Tuning a nanobody against a DUF6966 domain-containing protein

The target is a DUF6966 domain-containing protein from the Terrabacteria group, and the chain shown may be a single domain of it: MDYYLQALQTMHYILNSQNDPNAWFENWVKWISKDITDWEFRQNTDHHIRAYGGMGSFNDLPQIRGGNGNYSIIFDLLRSFCYRFAHLYGKVNKPLDELEEEILHDICNADYQPYKVVNEQVTDYLRAGTLLKNIDVIR

The binder is a nanobody of 117 residues, numbered here simply by position along the chain, and it began as: QVQLVESGGGLVQPGGSLRLSCAASRSLTSLDVAGWYRQAPGKERESVASHELGDRLYYADSVKGRFTISRDNAKNTVYLQMNSLKPEDTAVYYCTTYSLNTYELSWGQGTQVTVSS

Modelled complex:
Amino acid sequence: MDYYLQALQTMHYILNSQNDPNAWFENWVKWISKDITDWEFRQNTDHHIRAYGGMGSFNDLPQIRGGNGNYSIIFDLLRSFCYRFAHLYGKVNKPLDELEEEILHDICNADYQPYKVVNEQVTDYLRAGTLLKNIDVIR
Amino acid sequence: QVQLVESGGGLVQPGGSLRLSCAASRSLTSLDVAGWYRQAPGKERESVASHELGDRLYYADSVKGRFTISRDNAKNTVYLQMNSLKPEDTAVYYCTTYSLNTYELSWGQGTQVTVSS
Repeated sequence: MDYYLQALQTMHYILNSQNDPNAWFENWVKWISKDITDWEFRQNTDHHIRAYGGMGSFNDLPQIRGGNGNYSIIFDLLRSFCYRFAHLYGKVNKPLDELEEEILHDICNADYQPYKVVNEQVTDYLRAGTLLKNIDVIR
Repeated sequence: QVQLVESGGGLVQPGGSLRLSCAASRSLTSLDVAGWYRQAPGKERESVASHELGDRLYYADSVKGRFTISRDNAKNTVYLQMNSLKPEDTAVYYCTTYSLNTYELSWGQGTQVTVSS
């Protein structure tokens, strides 16, 4: 199971779970839906790359809630992974699994790790191909 | 798991037409993406056409203007109308579906299309 697909699916799930009376998340649910389709069927990341940059971008979301506070932590990790993966895929001479593992390793081994326990569980579930199934048991 | 059964493949001469059908075991209105892949001998699978969320249509550049995807929700069937067929279109064609509610990708067993003189 590739990490990028799991990350997109899990972000889609988290966004779709938000209490959204002002439709702040609805457009991003649709955006990530296309990213999932583009990747599943065509291994294309160009649409996801366009989610970033400028005011109101994917980096400018309202506060993510839920999962006893863990959804925001998980979402931030996965967004960072997807950003890096989408910008590097097809641009470096590296097997897919090596690229994904290198990116995950770099994000999780940054100098400051305030959410180490959550990040380790996310990493373990990504490697097992079971992140979405286990999202609500992460502590 | 959605079961998918393709039909309509066969042998056809260049310039001919075929219509592929894919019957789904579950309502197409519960499936967010329905489409067609193909795999030629010695090549990777490629996405040919899909009917996606928001009624967005995708076609590979190699088939634009010649192939048309459609769906009939009452019959739970996805169609691929293939016109002006070329030898390069020879492949096994697979029906695919994807659900954004369950995150499940489903494939049929495939139907052979052979375009030859």

The structures and the binding outcomes described here were all computed, and none of them is a laboratory result.

The site on the target is built mostly from helices. Gln9, His12 and Tyr13 lie on one stretch, Ser33, Lys34, Ile36 and Thr37 on another, followed by Glu40, Phe41 and Arg42, with Leu132 contributing from far along the chain. It is a mixed surface: greasy at Ile36, Phe41 and Leu132, polar at Gln9, His12 and Ser33, and charged at Lys34, Glu40 and Arg42.

In the starting model, the nanobody's third CDR loop covered much of this site. Its Tyr98 hydrogen-bonded to target Gln9 and lay against Ile36, Glu40 and Phe41; Leu100 sat against His12, Ser33 and Ile36; Tyr103 packed among Gln9, His12 and Leu132, with hydrogen bonds to His12 and to the backbone of Tyr13; and Leu105 rested on Phe41. From the second CDR loop, Glu52 formed a salt bridge with target Arg42, Tyr58 packed on that same arginine, and Arg56 sat near Lys34, another positive charge. Framework Tyr37 hydrogen-bonded to the backbone of Glu40 and Phe41, and Val33 in the first CDR loop touched Thr37 and Phe41.

The first round tested the mutation of leucine 53 to phenylalanine, in the second CDR loop. Engagement of the target by this variant was predicted to intensify, and it became the template. The leucine had made only marginal contact with target Ser33, whereas the phenylalanine packed against both Ser33 and Lys34. Some contacts disappeared elsewhere: Glu52 no longer packed on Thr37, nor Leu100 on His12, and Arg56 moved out of the neighborhood of Lys34. The larger aromatic surface probably helped by covering more of the target.

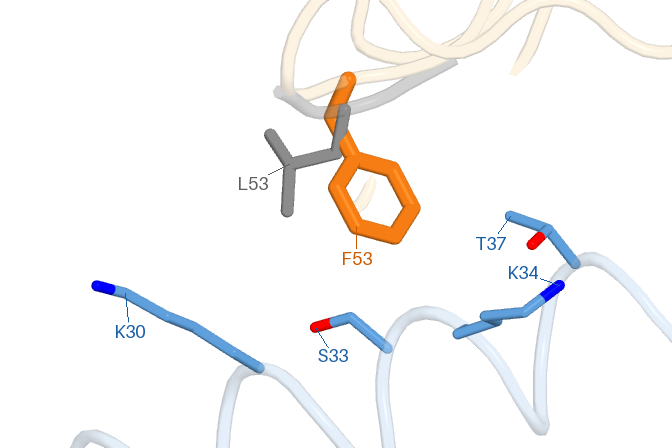
Close-up of leucine 53 to phenylalanine, with the old side chain in gray, the new one in orange and target residues Lys30, Ser33, Lys34 and Thr37 in blue. Dashes in these pictures mark polar contacts in a single prediction; the text goes by what most predictions agree on, which may be fewer bonds.

The next round took leucine 100 to isoleucine, in the third CDR loop. For this variant, the interface with the target was predicted to bind worse, so the template stayed as it was. Leucine had been packing on target Ser33 and Ile36; isoleucine kept both and added His12. Its own contacts therefore don't explain the loss. Elsewhere, Glu52 came near target Asp38 and Arg56 near Lys34, two pairings of like charge that may have contributed.

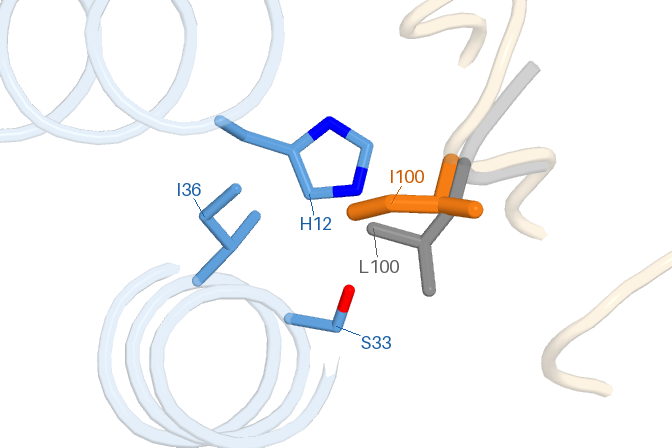
Close-up of leucine 100 to isoleucine, with target residues His12, Ser33 and Ile36.

Then came tyrosine 98 to tryptophan, also in the third CDR loop. Here's the takeaway for this mutation: binding was predicted to deteriorate badly, and the template was kept. The tyrosine had combined a hydrogen bond to target Gln9 with packing on Ile36, Glu40 and Phe41. With tryptophan, the model gave no placement that could be trusted, so there are no new contacts to interpret. Tryptophan is aromatic too, but it is bulkier and lacks the tyrosine hydroxyl, and either difference could have mattered.

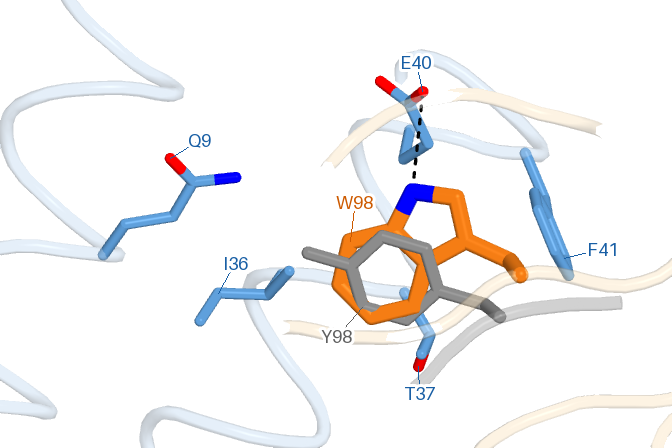
Close-up of tyrosine 98 to tryptophan, with target residues Gln9, Ile36, Thr37, Glu40 and Phe41.

Tyrosine 58 to asparagine followed, in the second CDR loop. Engagement of the target by this variant was predicted to wane, and the template did not change. Tyrosine had packed on target Arg42; asparagine still touched that arginine and also hydrogen-bonded to it. Around it, though, Tyr37 lost its hydrogen bond to the backbone of Phe41, Ser47 its packing on Arg42, and Tyr98 its packing on Glu40. The likely reason is that one polar contact did not make up for the lost aromatic ring.

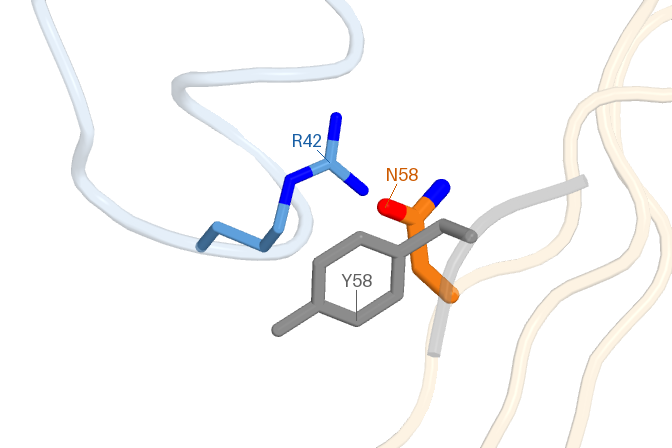
Close-up of tyrosine 58 to asparagine, with target residue Arg42.

Position 98 came up again, this time as tyrosine 98 to glutamate. For this variant, the interface with the target was predicted to bind far worse, and the template was retained. The tyrosine's hydrogen bond to target Gln9 and its packing on Ile36, Glu40 and Phe41 were again what was at stake, and again the modelled complex was too uncertain to read contacts from. A negative charge in a place that had been next to target Glu40 would be expected to meet repulsion, which is a plausible cause.

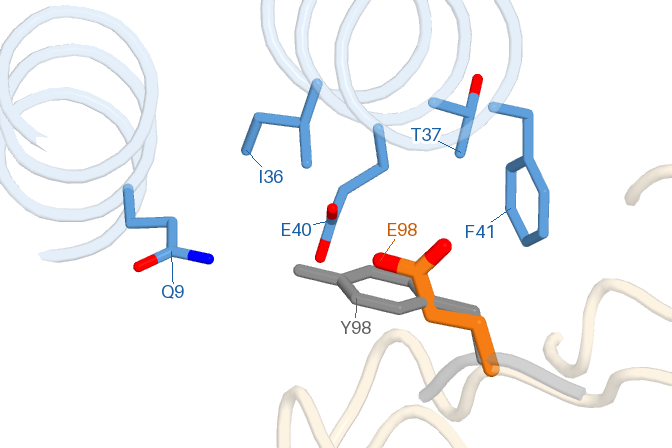
Close-up of tyrosine 98 to glutamate, with the variant laid onto the earlier design's pose and target residues Gln9, Ile36, Thr37, Glu40 and Phe41.

The following round changed leucine 100 to proline. Here's the takeaway for this mutation: binding was predicted to fall away sharply, and the template stood. Leucine's packing on target Ser33 and Ile36 had no dependable counterpart, because the model could not place the variant with confidence. Proline is smaller than leucine and stiffens the backbone, so it may have disturbed the loop as well as shrinking the greasy contact.

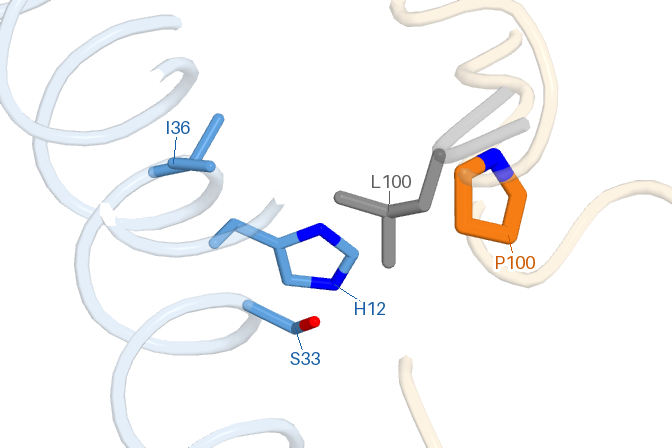
Close-up of leucine 100 to proline, with target residues His12, Ser33 and Ile36.

Phenylalanine 53, introduced in the first round, was then mutated to serine. Engagement of the target by this variant was predicted to persist essentially unchanged, and the phenylalanine was kept in the template. Serine made no lasting contact with the target, so the packing on Ser33 and Lys34 was gone. In exchange, Glu52 packed on Thr37 again and Leu100 on His12, while Arg56 returned to the vicinity of Lys34. The regained packing may have offset what the ring had supplied.

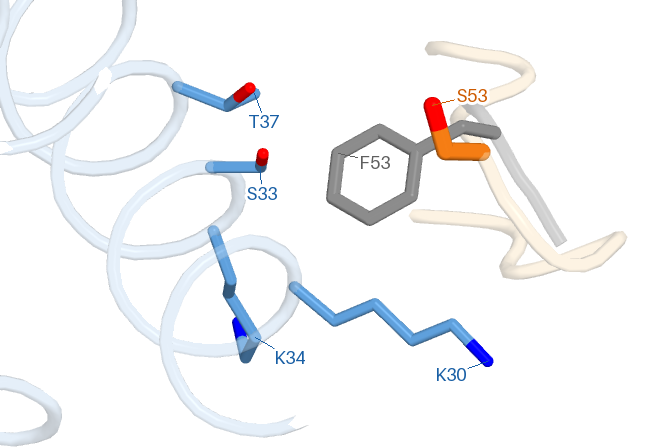
Close-up of phenylalanine 53 to serine, with target residues Lys30, Ser33, Lys34 and Thr37.

Tyrosine 58 to serine came next. For this variant, the interface with the target was predicted to bind far worse, leaving the template in place. Tyrosine's packing on target Arg42 was the contact at risk, and the model did not yield a reliable pose to show what replaced it. Serine is small and has no ring to lay against the arginine, which probably accounts for at least part of the drop.

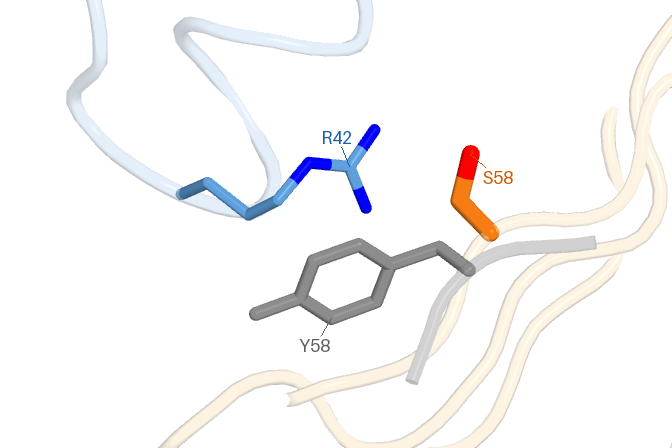
Close-up of tyrosine 58 to serine, with target residue Arg42.

Leucine 100 to phenylalanine was the next mutation. Here's the takeaway: binding was predicted to improve, and the phenylalanine joined the template alongside Phe53. Leucine had packed on target Ser33 and Ile36; phenylalanine held both and reached His12 as well. Glu52 also regained its packing on Thr37, and the backbone of Tyr103 gained a hydrogen bond to Gln9. A larger, aromatic side chain probably suited this partly greasy spot by filling more of it.

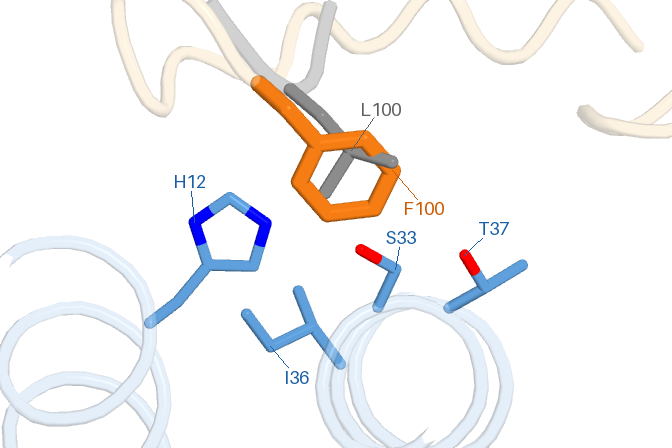
Close-up of leucine 100 to phenylalanine, with target residues His12, Ser33, Ile36 and Thr37.

The new residue was then tested as phenylalanine 100 to glutamate. Engagement of the target by this variant was predicted to wane severely, and the template kept its phenylalanine. Glutamate still packed on target His12 and formed a hydrogen bond to Ser33, but contact with Ile36 was lost. Val33 also let go of Thr37, and Tyr98 of Glu40, while Ser47 picked up Phe41. A charged group is a poor partner for a greasy isoleucine, and the hydrogen bond evidently did not compensate in the prediction.

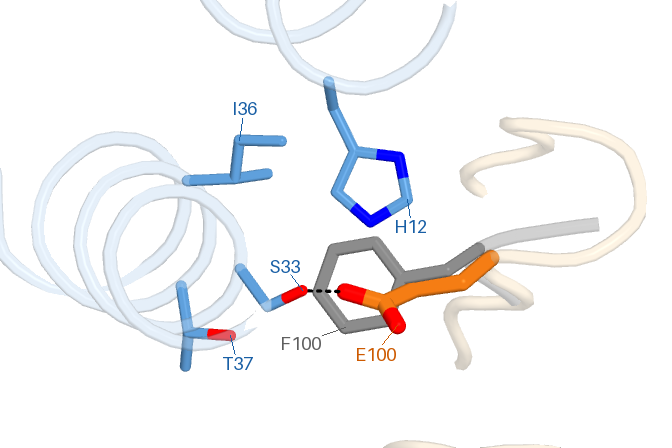
Close-up of phenylalanine 100 to glutamate, with target residues His12, Ser33, Ile36 and Thr37.

Phenylalanine 100 to threonine followed. For this variant, the interface with the target was predicted to bind far worse, and the template was unaltered. The phenylalanine's packing on target His12, Ser33 and Ile36 could not be compared with anything, since no trustworthy pose emerged. Threonine is much smaller and partly polar, so the loss of greasy surface is the simplest explanation.

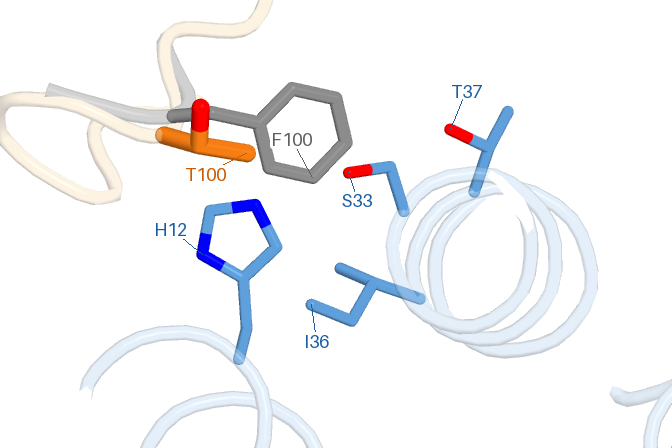
Close-up of phenylalanine 100 to threonine, with target residues His12, Ser33, Ile36 and Thr37.

Attention moved to the end of the third CDR loop with leucine 105 to threonine. Here's the takeaway for this mutation: binding was predicted to improve, and the threonine was carried forward in the template. Leucine had packed on target Glu40 and Phe41. Threonine kept its contact with Phe41 and exchanged the packing on Glu40 for a hydrogen bond to it, while Tyr98 gave up its own packing on Glu40. A side chain that is part polar and part greasy probably matched this charged and aromatic pair better.

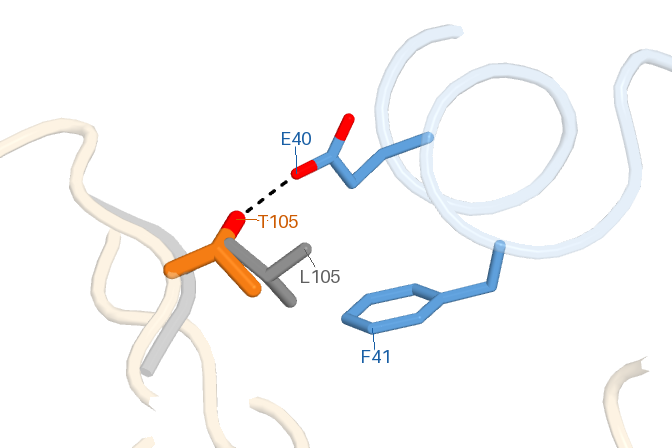
Close-up of leucine 105 to threonine, with target residues Glu40 and Phe41.

Arginine 56 to alanine, in the second CDR loop, was next. Engagement of the target by this variant was predicted to hold at about the same level, so the template kept its arginine. The arginine had sat near target Lys34, positive beside positive, and had no other listed contact; alanine touched nothing consistently. Removing the like charge brought no predicted gain, which suggests that the repulsion cost little here.

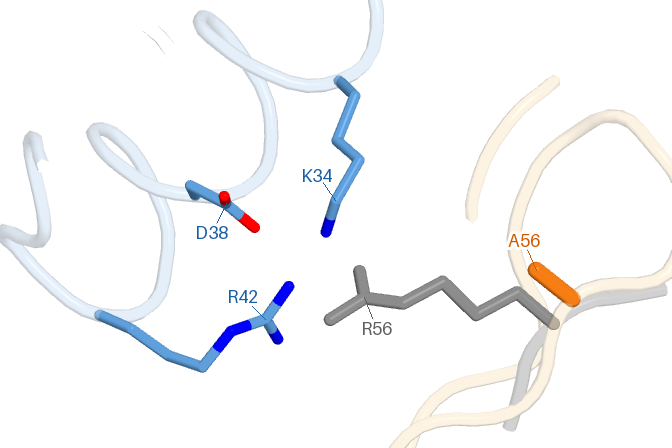
Close-up of arginine 56 to alanine, with target residues Lys34, Asp38 and Arg42.

In the third CDR loop, tyrosine 103 was mutated to tryptophan. For this variant, the interface with the target was predicted to bind far worse, and the tyrosine stayed in the template. Tyrosine had packed on target Gln9, His12, Tyr13 and Leu132, with side-chain hydrogen bonds to His12 and to the backbone of Tyr13, and a further one from its own backbone to Gln9. Tryptophan kept most of the packing and added Ile36, but all three hydrogen bonds vanished. That loss is the likely reason, as tryptophan has no hydroxyl.

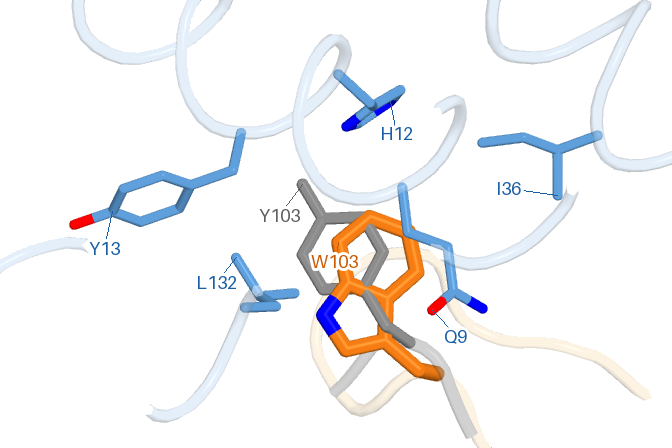
Close-up of tyrosine 103 to tryptophan, with target residues Gln9, His12, Tyr13, Ile36 and Leu132.

The same residue was tried as tyrosine 103 to asparagine. Here's the takeaway: binding was predicted to deteriorate greatly, and the template was untouched. Of the tyrosine's many contacts, only packing on target Gln9 remained. Asparagine is polar but short and has no ring, so it probably could not replace either the packing or the hydrogen bonds.

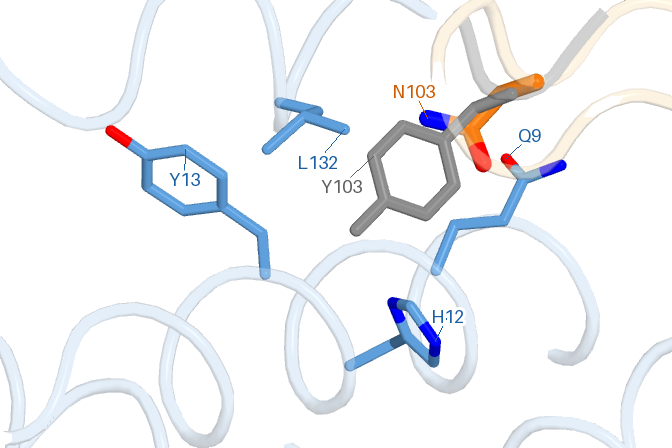
Close-up of tyrosine 103 to asparagine, with target residues Gln9, His12, Tyr13 and Leu132.

Tyrosine 58 returned in the mutation to lysine. Engagement of the target by this variant was predicted to wane markedly, and the template held on to tyrosine. Lysine still packed on target Arg42, and Ser50 nearby gained a hydrogen bond to that arginine. Even so, the mutation removed the ring and put a positive charge beside another, which is a likely source of the penalty.

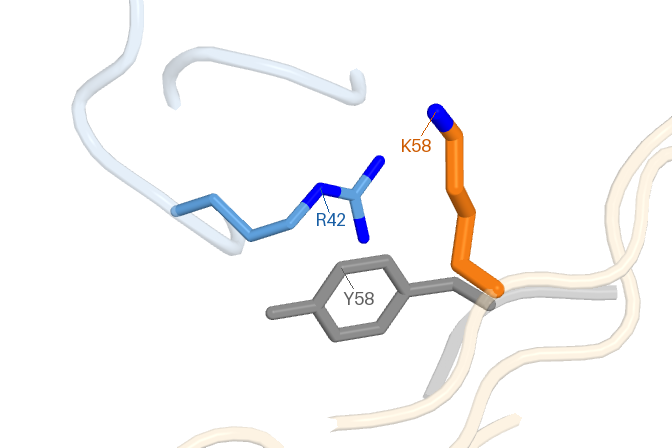
Close-up of tyrosine 58 to lysine, with target residue Arg42.

Leucine 57 to threonine, still in the second CDR loop, was different in that neither side chain made steady contact with the target. For this variant, the interface with the target was predicted to bind worse, and the template remained the same. The changes were all at neighboring residues: Phe53 lost its packing on Ser33 and Lys34, and Tyr37 its hydrogen bond to the backbone of Phe41. Ser47 gained a hydrogen bond to that backbone, Ser50 packed on Phe41, and Glu52 came near Asp38, a like charge. The effect was presumably indirect, and the contacts do not say how it arose.

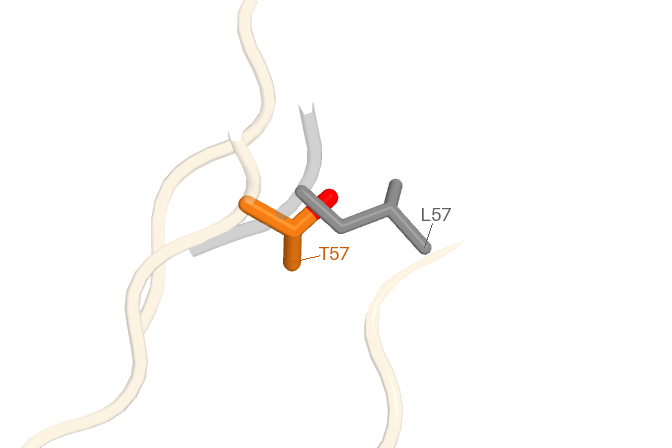
Close-up of leucine 57 to threonine, where no target residue is close enough to be drawn.

Tyrosine 98 was also mutated to arginine. Here's the takeaway for this mutation: binding was predicted to deteriorate, and the template kept the tyrosine. Arginine preserved the hydrogen bond to target Gln9 and the packing on Phe41, and it gained packing and a salt bridge with Glu40. It lost Ile36, however, and the backbone of Tyr103 lost its hydrogen bond to Gln9. The favorable charge pairing apparently did not make up for a poorer fit to the greasy part of the site.

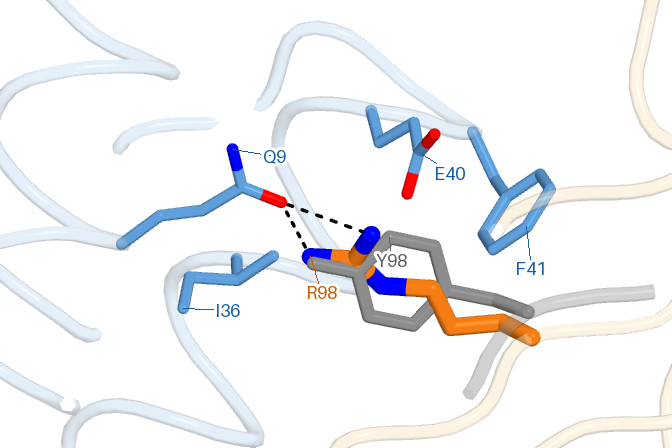
Close-up of tyrosine 98 to arginine, with target residues Gln9, Ile36, Glu40 and Phe41.

The best design overall was therefore the template carrying phenylalanine 53, phenylalanine 100 and threonine 105, which was predicted to bind far better than the starting nanobody: QVQLVESGGGLVQPGGSLRLSCAASRSLTSLDVAGWYRQAPGKERESVASHEFGDRLYYADSVKGRFTISRDNAKNTVYLQMNSLKPEDTAVYYCTTYSFNTYETSWGQGTQVTVSS

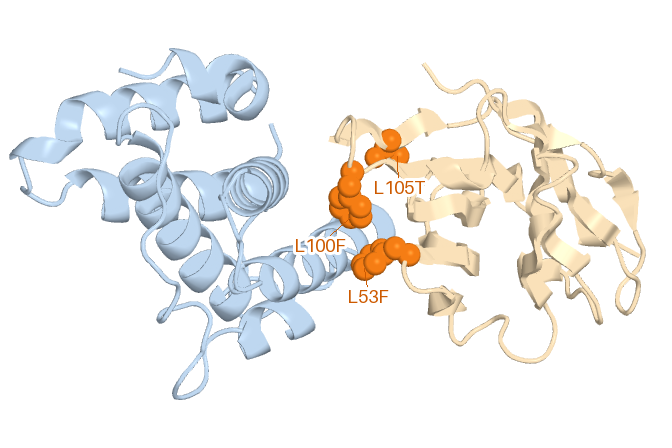
The whole final complex, with the target in pale blue, the binder in pale orange and the side chains that differ from the start as orange spheres.

Taken together, the predictions favor a binder that meets this target with well-placed aromatic side chains in its third CDR loop. Position 98 wants tyrosine, which joins a hydrogen bond to target Gln9 with packing on Ile36 and Phe41; tryptophan, glutamate and arginine were all predicted to be worse, even though arginine found a salt bridge. Position 103 also wants tyrosine, for its packing around His12 and Leu132 and its hydrogen bonds, and neither tryptophan nor asparagine was an adequate substitute. Position 100 favors phenylalanine against His12, Ser33 and Ile36, while glutamate, threonine and proline are best avoided there, and isoleucine was predicted to be weaker than leucine.

At position 105, threonine was favored over leucine, in keeping with a small side chain that can hydrogen-bond to Glu40 and still touch Phe41. Position 58 wants tyrosine against Arg42, since asparagine, serine and lysine all lowered predicted binding.

The second CDR loop otherwise calls for more caution. Phenylalanine 53 was predicted to beat leucine, yet serine did about as well as phenylalanine, so an aromatic there is an option and not a requirement. Arginine 56 appears dispensable. Leucine 57 is worth keeping despite having no steady contact of its own, a reminder that a residue can matter without touching the target. Glu52, with its salt bridge to Arg42, and Tyr37, with its hydrogen bonds to the target's backbone, also belong to the final predicted interface, but neither was mutated, so their individual worth remains untested.